# Tuning an antibody Fv against an Acinetobacter DUF4280 protein

The target is a DUF4280 domain-containing protein from Acinetobacter. Its binding site spans several strands and neighboring loops, mixing aromatic, polar and charged side chains.

Target sequence: MIRTLFLSLLLASPLTYAANWSCKNHDFEIYCGARGCEINQENFTPMYIQLQQAGELKVCAYSACWSGQAKILYDRQHLLASANELAMDGQKDIAANFILAINENNQTGFIQGEGFAMPVQCEPEK

Starting Fv: VH: EVQLVQSGAEVKKPGASVKVSCKASGYTITRYFTHWVRQAPGQGLEWIGYIYLRYGATTYARKFQGRVTMTADTSTSTVYMELSSLRSEDTAVYYCARFPLNIEFALYYWGQGTLVTVSS VL: DVQVTQSPSSLSASVGDRVTITCRSSQSSPWSMDKLFLSWYLHKPGKAPQLLIYEASSRASGVPDRFSGSGSGTDFTLTISSLQPEDFATYYCQQFDDGAYTFGQGTKVEIK

Predicted complex (target, then binder):
């Protein structure tokens, strides 16, 4: 009796994290389109990325933000966030998909979405 | 050198429309957000919205939703803001503005302003 | 929508005075990026607004060190350490939140 109830409750639990994460790359921007990839080191607006404990992801670039809920996988201290249809500034008809990966051991990460494909430096937030 | 040069002052009657231009030089307009801000006499600054051509995006402040349209002509490096169904409270100086490189969420470059007067 | 309230609405001061203006948001941000979203402007009649402070505390190019910004969360402050004759103007804070750019109502700094 008791064992069956415990098993059912465990299957319903969502993933959570110990900390919020902040990621950025102020050194360069990498954009990949149909004609290939470009590196911008001088004429770009820095990208800012934040992932909250409950899985909400915000990606800001060029003075606008995409935000929404990500699906999270945690595997051997790698955090993988997949977010679909993140609305631009609350406008769902202007939406984007992002994948964020974080290696929690060395606090490096990778962001992919909207043609961007680049490494980021991450840190846990207090 | 980044410059934003706006069209001249306009006088309109209530119910009409006005289209203000903002000609940009020193940068590629498709790579930056162009914002519009106004100030009515004796009032504070009021954000109207932005246009961003890289993603085909416009965002308008809720107060102006349905009355404002922003467009651009990349061949002339000009951004336009059209405000329809004008009222006397739309009398204001209208500014176009842009962010600098490597700074977010702050308006550094401003046009000289365009006075729009709405009177019977 | 986020509301942004400045205090005071106006003040009188003399050259050399220390002036403090506050900006309060109606909602705290759940994001640690809140400082990125706050800027301060100076505005004089007949001229375009001038950016003073971006990212809550960073001075824009050409802005004197007597101007400083601070704060986070819902409460932000602009300080003018020693008011100069050219500083008599109206000051605005501006916040970005979720696609909207909101100016405070303004603070008019007048000569005493």
């Amino acid at each position: 009796m008791i064992r069956t109830l415990f098993l059912s409750l465990l299957l319903a639990s969502p993933l959570t994290y110990a900390a919020n994460w902040s990621c950025k790359n102020h050194d360069f921007e990498i954009y990949c389109g149909a004609r290939g990839c470009e590196i911008n080191q001088e004429n770009f607006t820095p990208m800012y990325i934040q992932l909250q404990q409950a899985g909400e992801l915000k990606v800001c670039a060029y003075s606008a933000c995409w935000s929404g809920q990500a699906k999270i996988l945690y595997d051997r201290q790698h955090l993988l966030a997949s977010a679909n249809e993140l609305a631009m500034d609350g406008q769902k008809d202007i939406a984007a998909n992002f994948i964020l990966a974080i290696n929690e051991n060395n606090q490096t990460g990778f962001i992919q979405g909207e043609g961007f494909a680049m490494p980021v430096q991450c840190e846990p937030e207090k | 050198e980044v410059q934003l040069v706006q069209s001249g002052a306009e006088v309109k009657k209530p119910g009409a429309s006005v289209k203000v231009s903002c000609k940009a030089s020193g940068y590629t307009i498709t790579r930056y957000f162009t914002h519009w801000v106004r100030q009515a006499p004796g009032q504070g600054l009021e954000w109207i919205g932005y246009i961003y051509l890289r993603y085909g995006a416009t965002t308008y402040a809720r107060k102006f939703q349905g009355r404002v349209t922003m467009t651009a002509d990349t061949s002339t490096s000009t951004v336009y803001m059209e405000l329809s169904s004008l009222r006397s409270e739309d009398t204001a100086v209208y500014y176009c503005a842009r962010f600098p490189l490597n700074i977010e969420f702050a308006l550094y470059y401003w046009g000289q302003g365009t006075l729009v007067t709405v009177s019977s | 929508d986020v509301q942004v309230t400045q205090s005071p609405s106006s003040l009188s001061a003399s050259v050399g005075d220390r002036v403090t203006i506050t900006c309060r948001s109606s909602q705290s941000s759940p994001w640690s990026m809140d400082k990125l979203f706050l800027s301060w402007y100076l505005h004089k009649p007949g001229k375009a607004p001038q950016l003073l402070i971006y990212e809550a505390s960073s001075r824009a190019s050409g802005v004197p060190d007597r101007f400083s910004g601070s704060g986070s969360g819902t409460d932000f402050t602009l300080t003018i350490s020693s008011l100069q004759p050219e500083d008599f103007a109206t000051y605005y804070c501006q916040q970005f939140d979720d696609g909207a750019y909101t100016f405070g109502q303004g603070t008019k700094v007048e000569i005493k």

All structures and binding effects here are computed, not measured. H: and L: mark the binder's heavy and light chains, target residues have no prefix, and numbering is sequential along each chain. Each trial modifies the parent, the best design so far.

## Trial 1: H:Tyr55Asp

H:Tyr55, in CDR-H2, only grazes Glu114. The H:Tyr55Asp swap is predicted to be roughly neutral for affinity, so the parent stays. Aspartate puts a like charge near Glu114, a cost perhaps offset by new packing between H:Ala57 and Met88.

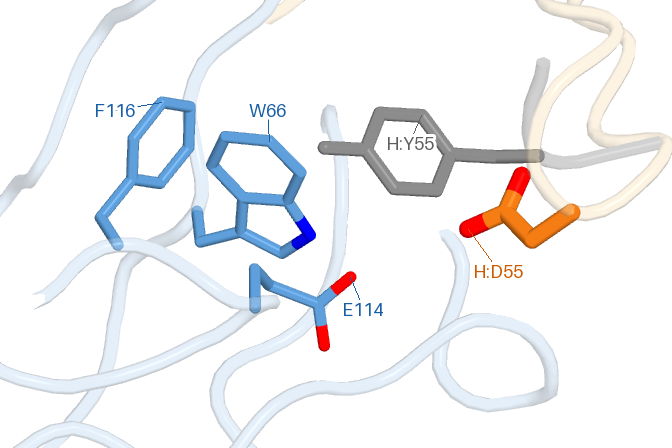
H:Tyr55Asp is shown with the old side chain gray, the new one orange, and target residues Trp66, Glu114 and Phe116 blue. Only one of the repeated predictions is pictured each time, with dashes for its possible hydrogen bonds; the description keeps to bonds found in a majority of the models.

## Trial 2: H:Phe99Asp

H:Phe99, in CDR-H3, rests against Ser63. According to the prediction, the H:Phe99Asp variant binds better than the parent, and it is carried forward.

Aspartate hydrogen-bonds to Ser63, suggesting that this loop hydroxyl prefers a polar partner. Changes elsewhere may also matter: L:Met33 gains a backbone hydrogen bond to Gln50, and L:Asp34 a salt bridge with Lys58, while H:Tyr50, L:Leu36 and L:Tyr101 lose contacts.

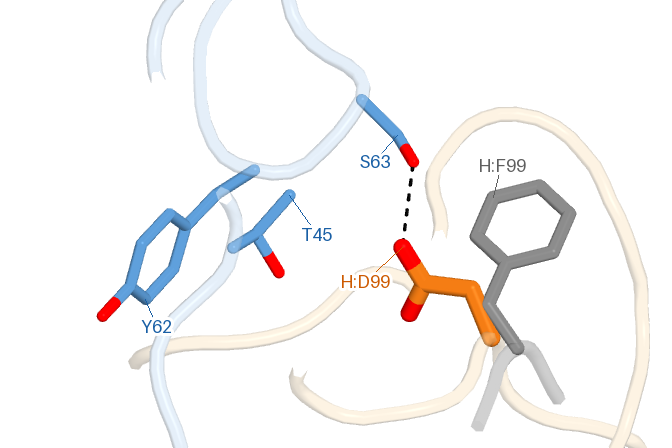
H:Phe99Asp is shown with Thr45, Tyr62 and Ser63.

## Trial 3: L:Glu55Asp

L:Glu55, in CDR-L2, hydrogen-bonds to Tyr48. The L:Glu55Asp variant is expected to bind far less tightly than the parent. Aspartate keeps the bond, so the contacts do not explain the drop, though its shorter reach might strain the geometry.

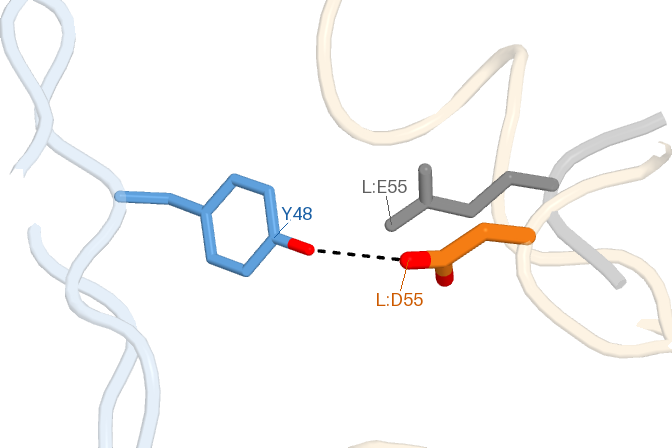
L:Glu55Asp appears beside Tyr48.

## Trial 4: H:Arg31Tyr

H:Arg31, in CDR-H1, brushes Tyr62. Introducing H:Arg31Tyr lowers predicted affinity. Tyrosine finds no lasting contact. So little contact is lost that the cause is unclear, but arginine's charge may help at a distance.

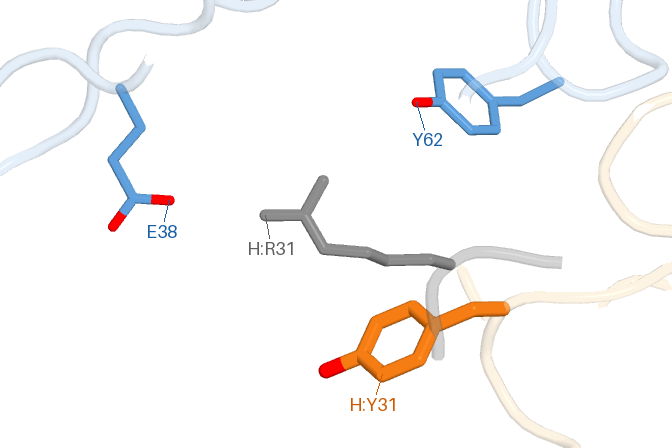
H:Arg31Tyr is shown with Glu38 and Tyr62.

## Trial 5: L:Ser32Leu

L:Ser32, in CDR-L1, hydrogen-bonds to Gln50 and Glu125, and its backbone also bonds to Gln50. With L:Ser32Leu, the computed outcome for binding is a steep decline. The variant cannot be placed reliably on the target. Leucine lacks the hydroxyl and probably crowds this polar spot.

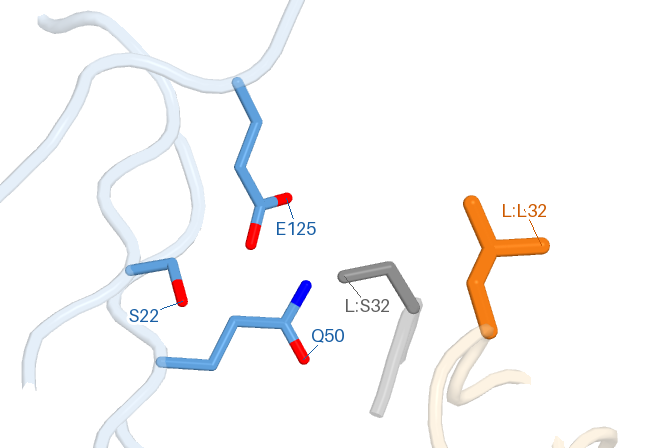
L:Ser32Leu appears with Ser22, Gln50 and Glu125.

## Trial 6: H:Phe33His

H:Phe33, in CDR-H1, lies against Tyr62, Ser63 and Ala64. Relative to the parent, H:Phe33His makes the modelled interaction weaker. Histidine touches Ser63 and hydrogen-bonds to the Tyr62 backbone, but that bond may not repay the cost of stripping water from a polar ring.

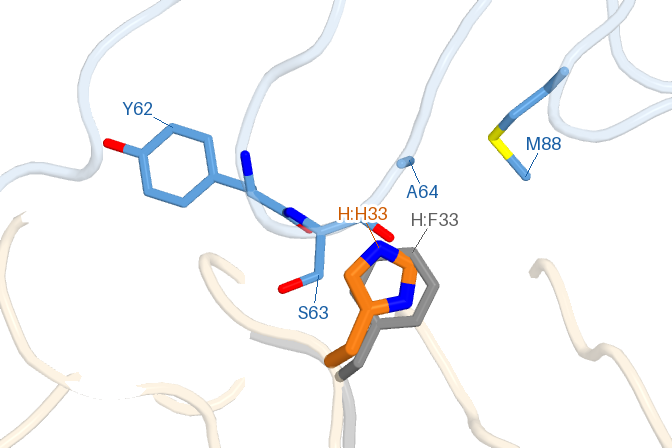
H:Phe33His is shown with Tyr62, Ser63, Ala64 and Met88.

## Trial 7: L:Phe37Leu

L:Phe37, in CDR-L1, leans on Tyr48. The L:Phe37Leu swap reduces predicted affinity. Leucine still meets Tyr48 and the heavy chain gains contacts, but L:Glu55 loses its bond to Tyr48, and L:Met33 its packing against Lys58 and Cys60. The aromatic ring may hold these neighbors in position.

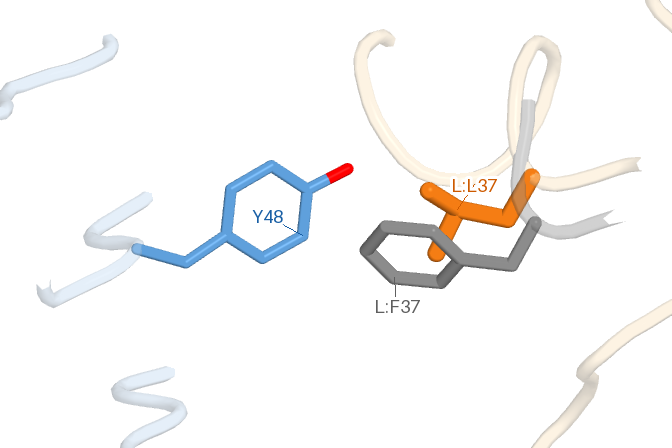
L:Phe37Leu appears beside Tyr48.

## Trial 8: H:Thr58Asn

H:Thr58, in CDR-H2, hydrogen-bonds through its backbone to Gln91. According to the prediction, the H:Thr58Asn variant binds worse than the parent. The bond survives, leaving the decline unexplained by contacts.

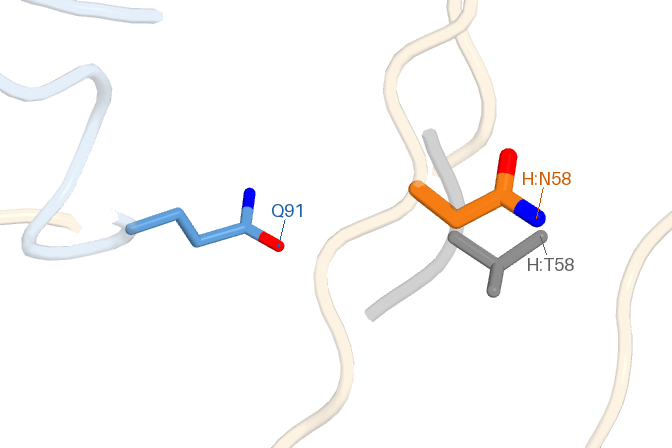
H:Thr58Asn is shown with Gln91.

## Trial 9: L:Met33Gln

L:Met33, in CDR-L1, nestles among Tyr48, Ile49, Gln50, Lys58 and Cys60, with a backbone hydrogen bond to Gln50. The L:Met33Gln variant is expected to bind much less tightly than the parent. No dependable bound arrangement emerges. Glutamine is similar in length, so its polar amide is the likely mismatch on a surface suited to nonpolar packing.

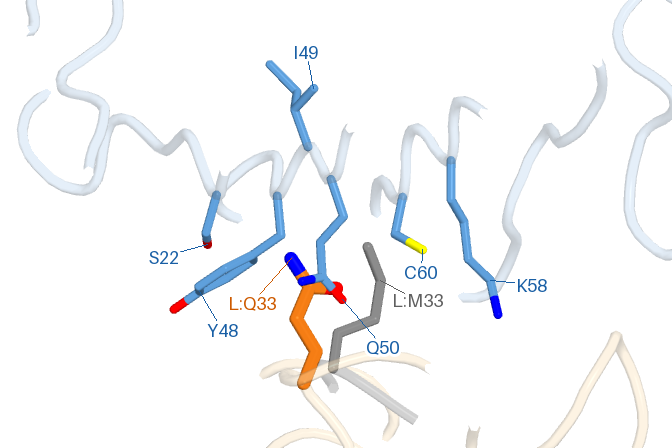
L:Met33Gln appears with Tyr48, Ile49, Gln50, Lys58 and Cys60.

## Trial 10: L:Ser32Lys

The parent retains L:Ser32 and its hydrogen bonds to Gln50 and Glu125. Introducing L:Ser32Lys sharply lowers computed affinity, and the binder's placement becomes uncertain. Lysine could in principle pair with Glu125, but together with the leucine result, this suggests that small size and precise hydrogen bonding matter more than charge.

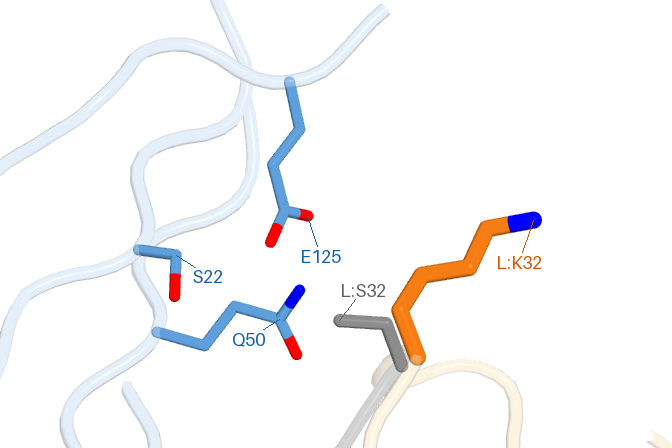
L:Ser32Lys is shown with Ser22, Gln50 and Glu125.

## Trial 11: L:Trp31Asn

L:Trp31, in CDR-L1, spreads across Gln50, Gln52, Glu56, Leu57 and Lys58. With L:Trp31Asn, the predicted outcome is a large decline in binding. There is no trustworthy model of the complex. Asparagine probably cannot replace the broad indole ring, which can cover the carbon portions of even polar side chains.

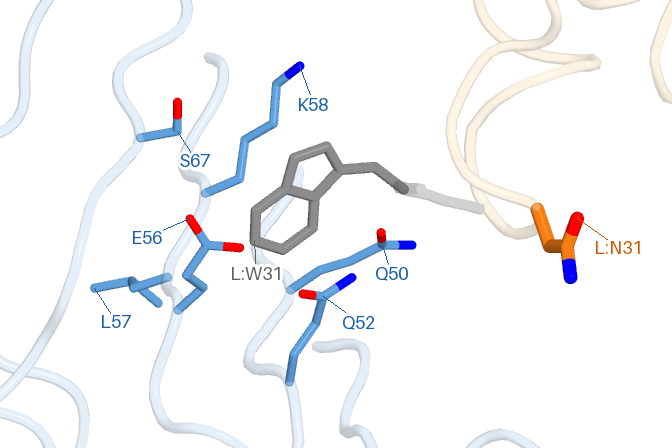
L:Trp31Asn is overlaid on the parent's pose, with Gln50, Gln52, Glu56, Leu57 and Lys58.

## Trial 12: H:Tyr55Ile

In the current parent, H:Tyr55 contacts Trp66, Met88, Ile94 and Glu114, and hydrogen-bonds to the last. Relative to the parent, H:Tyr55Ile weakens the modelled interaction. Isoleucine reaches only Met88, and gains elsewhere apparently do not compensate. Aspartate may have been tolerated earlier because tyrosine had little contact to lose in that parent.

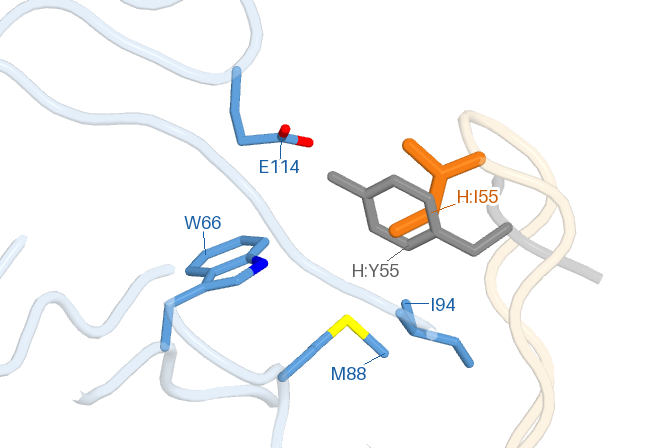
H:Tyr55Ile appears with Trp66, Met88, Ile94 and Glu114.

## Trial 13: L:Phe96Tyr

L:Phe96, in CDR-L3, sits against Cys65. The L:Phe96Tyr swap greatly enhances predicted affinity, and this variant becomes the parent. Tyrosine hydrogen-bonds to Asp89, while H:Phe105 gains a backbone bond to Ser63. The added hydroxyl likely gives the carboxylate a partner without sacrificing the ring's shape.

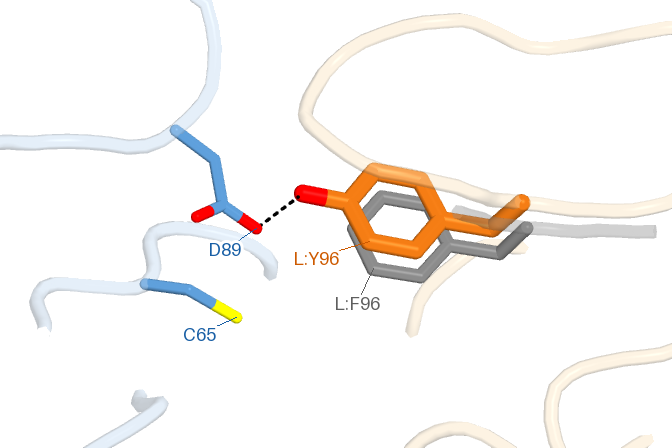
L:Phe96Tyr is shown with Cys65 and Asp89.

## Trial 14: H:Leu101Asp

H:Leu101, in CDR-H3, touches Asn43. According to the prediction, the H:Leu101Asp variant binds worse than the parent. Its backbone bonds to Thr45, but among other shifts, H:Asp99 loses its bond to Ser63. A second carboxylate so close by may unsettle the loop.

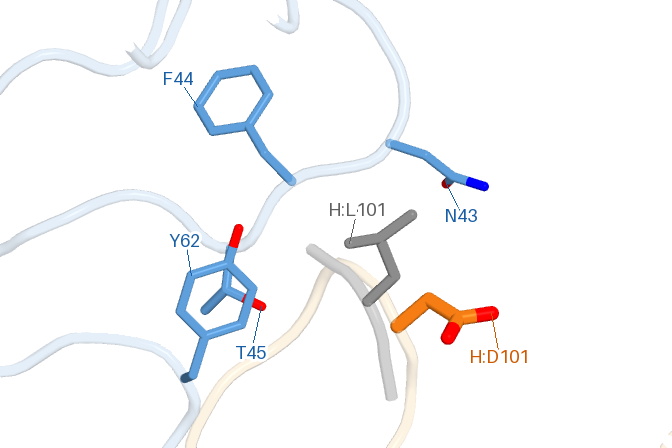
H:Leu101Asp appears with Asn43, Phe44, Thr45 and Tyr62.

## Trial 15: H:Phe33Ala/H:Asn102Pro/L:Pro30Lys

H:Phe33 now contacts Ser63, Ala64 and Met88. H:Asn102, in CDR-H3, forms hydrogen bonds with Asn43, Phe44 and Thr45, while L:Pro30, in CDR-L1, skims Gln52. The H:Phe33Ala/H:Asn102Pro/L:Pro30Lys variant is expected to bind more tightly than the parent, and all three swaps are kept.

L:Lys30 lies against Gln52 and forms a salt bridge with Glu56. H:Ala33 has no persistent contact, and H:Pro102 only grazes Thr45. In CDR-H2, H:Tyr52 trades Met88 packing for a bond to the Tyr62 backbone, and H:Tyr55 trades its Ile94 contact and Glu114 bond for packing against Ala64 and Met88. The salt bridge, a stiffer loop or room to repack could each help, but no swap is tested alone.

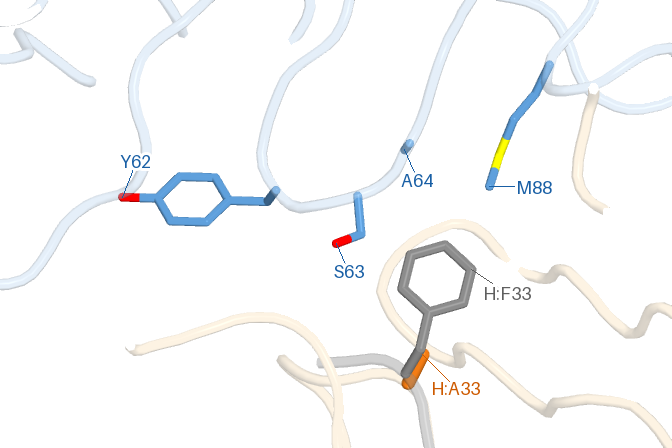
H:Phe33Ala is shown with Tyr62, Ser63, Ala64 and Met88.

## The resulting design

The best design carries H:Phe33Ala/H:Phe99Asp/H:Asn102Pro/L:Pro30Lys/L:Phe96Tyr. It is predicted to bind far better than the start, and its interface is modelled with confidence.

Final Fv: VH: EVQLVQSGAEVKKPGASVKVSCKASGYTITRYATHWVRQAPGQGLEWIGYIYLRYGATTYARKFQGRVTMTADTSTSTVYMELSSLRSEDTAVYYCARDPLPIEFALYYWGQGTLVTVSS VL: DVQVTQSPSSLSASVGDRVTITCRSSQSSKWSMDKLFLSWYLHKPGKAPQLLIYEASSRASGVPDRFSGSGSGTDFTLTISSLQPEDFATYYCQQYDDGAYTFGQGTKVEIK

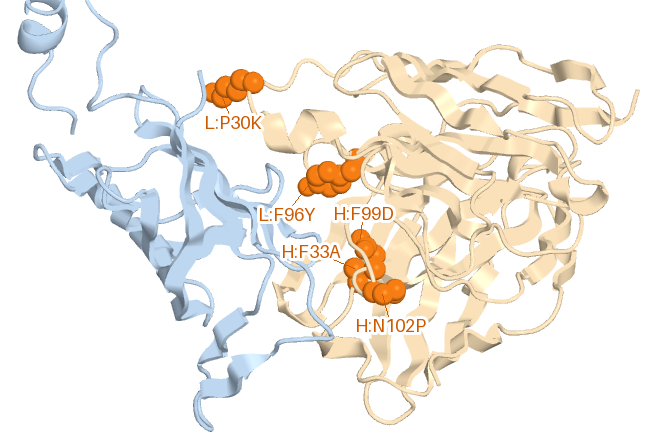
The whole complex shows the target in pale blue and the binder in pale orange, with side chains that differ from the start as orange spheres.

## What this target wants

Along the target's strands, the predictions favor a broad aromatic at L:Trp31, a small hydroxyl at L:Ser32 and a flexible nonpolar chain at L:Met33. Beside Tyr48, they prefer the ring of L:Phe37 and the full length of L:Glu55.

At the target's loops, they favor well-placed polar partners: H:Asp99 for Ser63 and L:Tyr96 for Asp89. H:Tyr55, H:Leu101 and H:Phe105 supply the surrounding packing. L:Lys30, facing Glu56, is supported only in combination with H:Ala33 and H:Pro102.

The predictions argue against bulk at L:Ser32, polar amides at L:Trp31 or L:Met33, and an acid at H:Leu101. They also favor keeping H:Arg31 and H:Thr58, for reasons the contacts leave open. A new hydrogen bond alone is no guarantee, since H:Phe33His and H:Leu101Asp each gain one and still lose predicted affinity.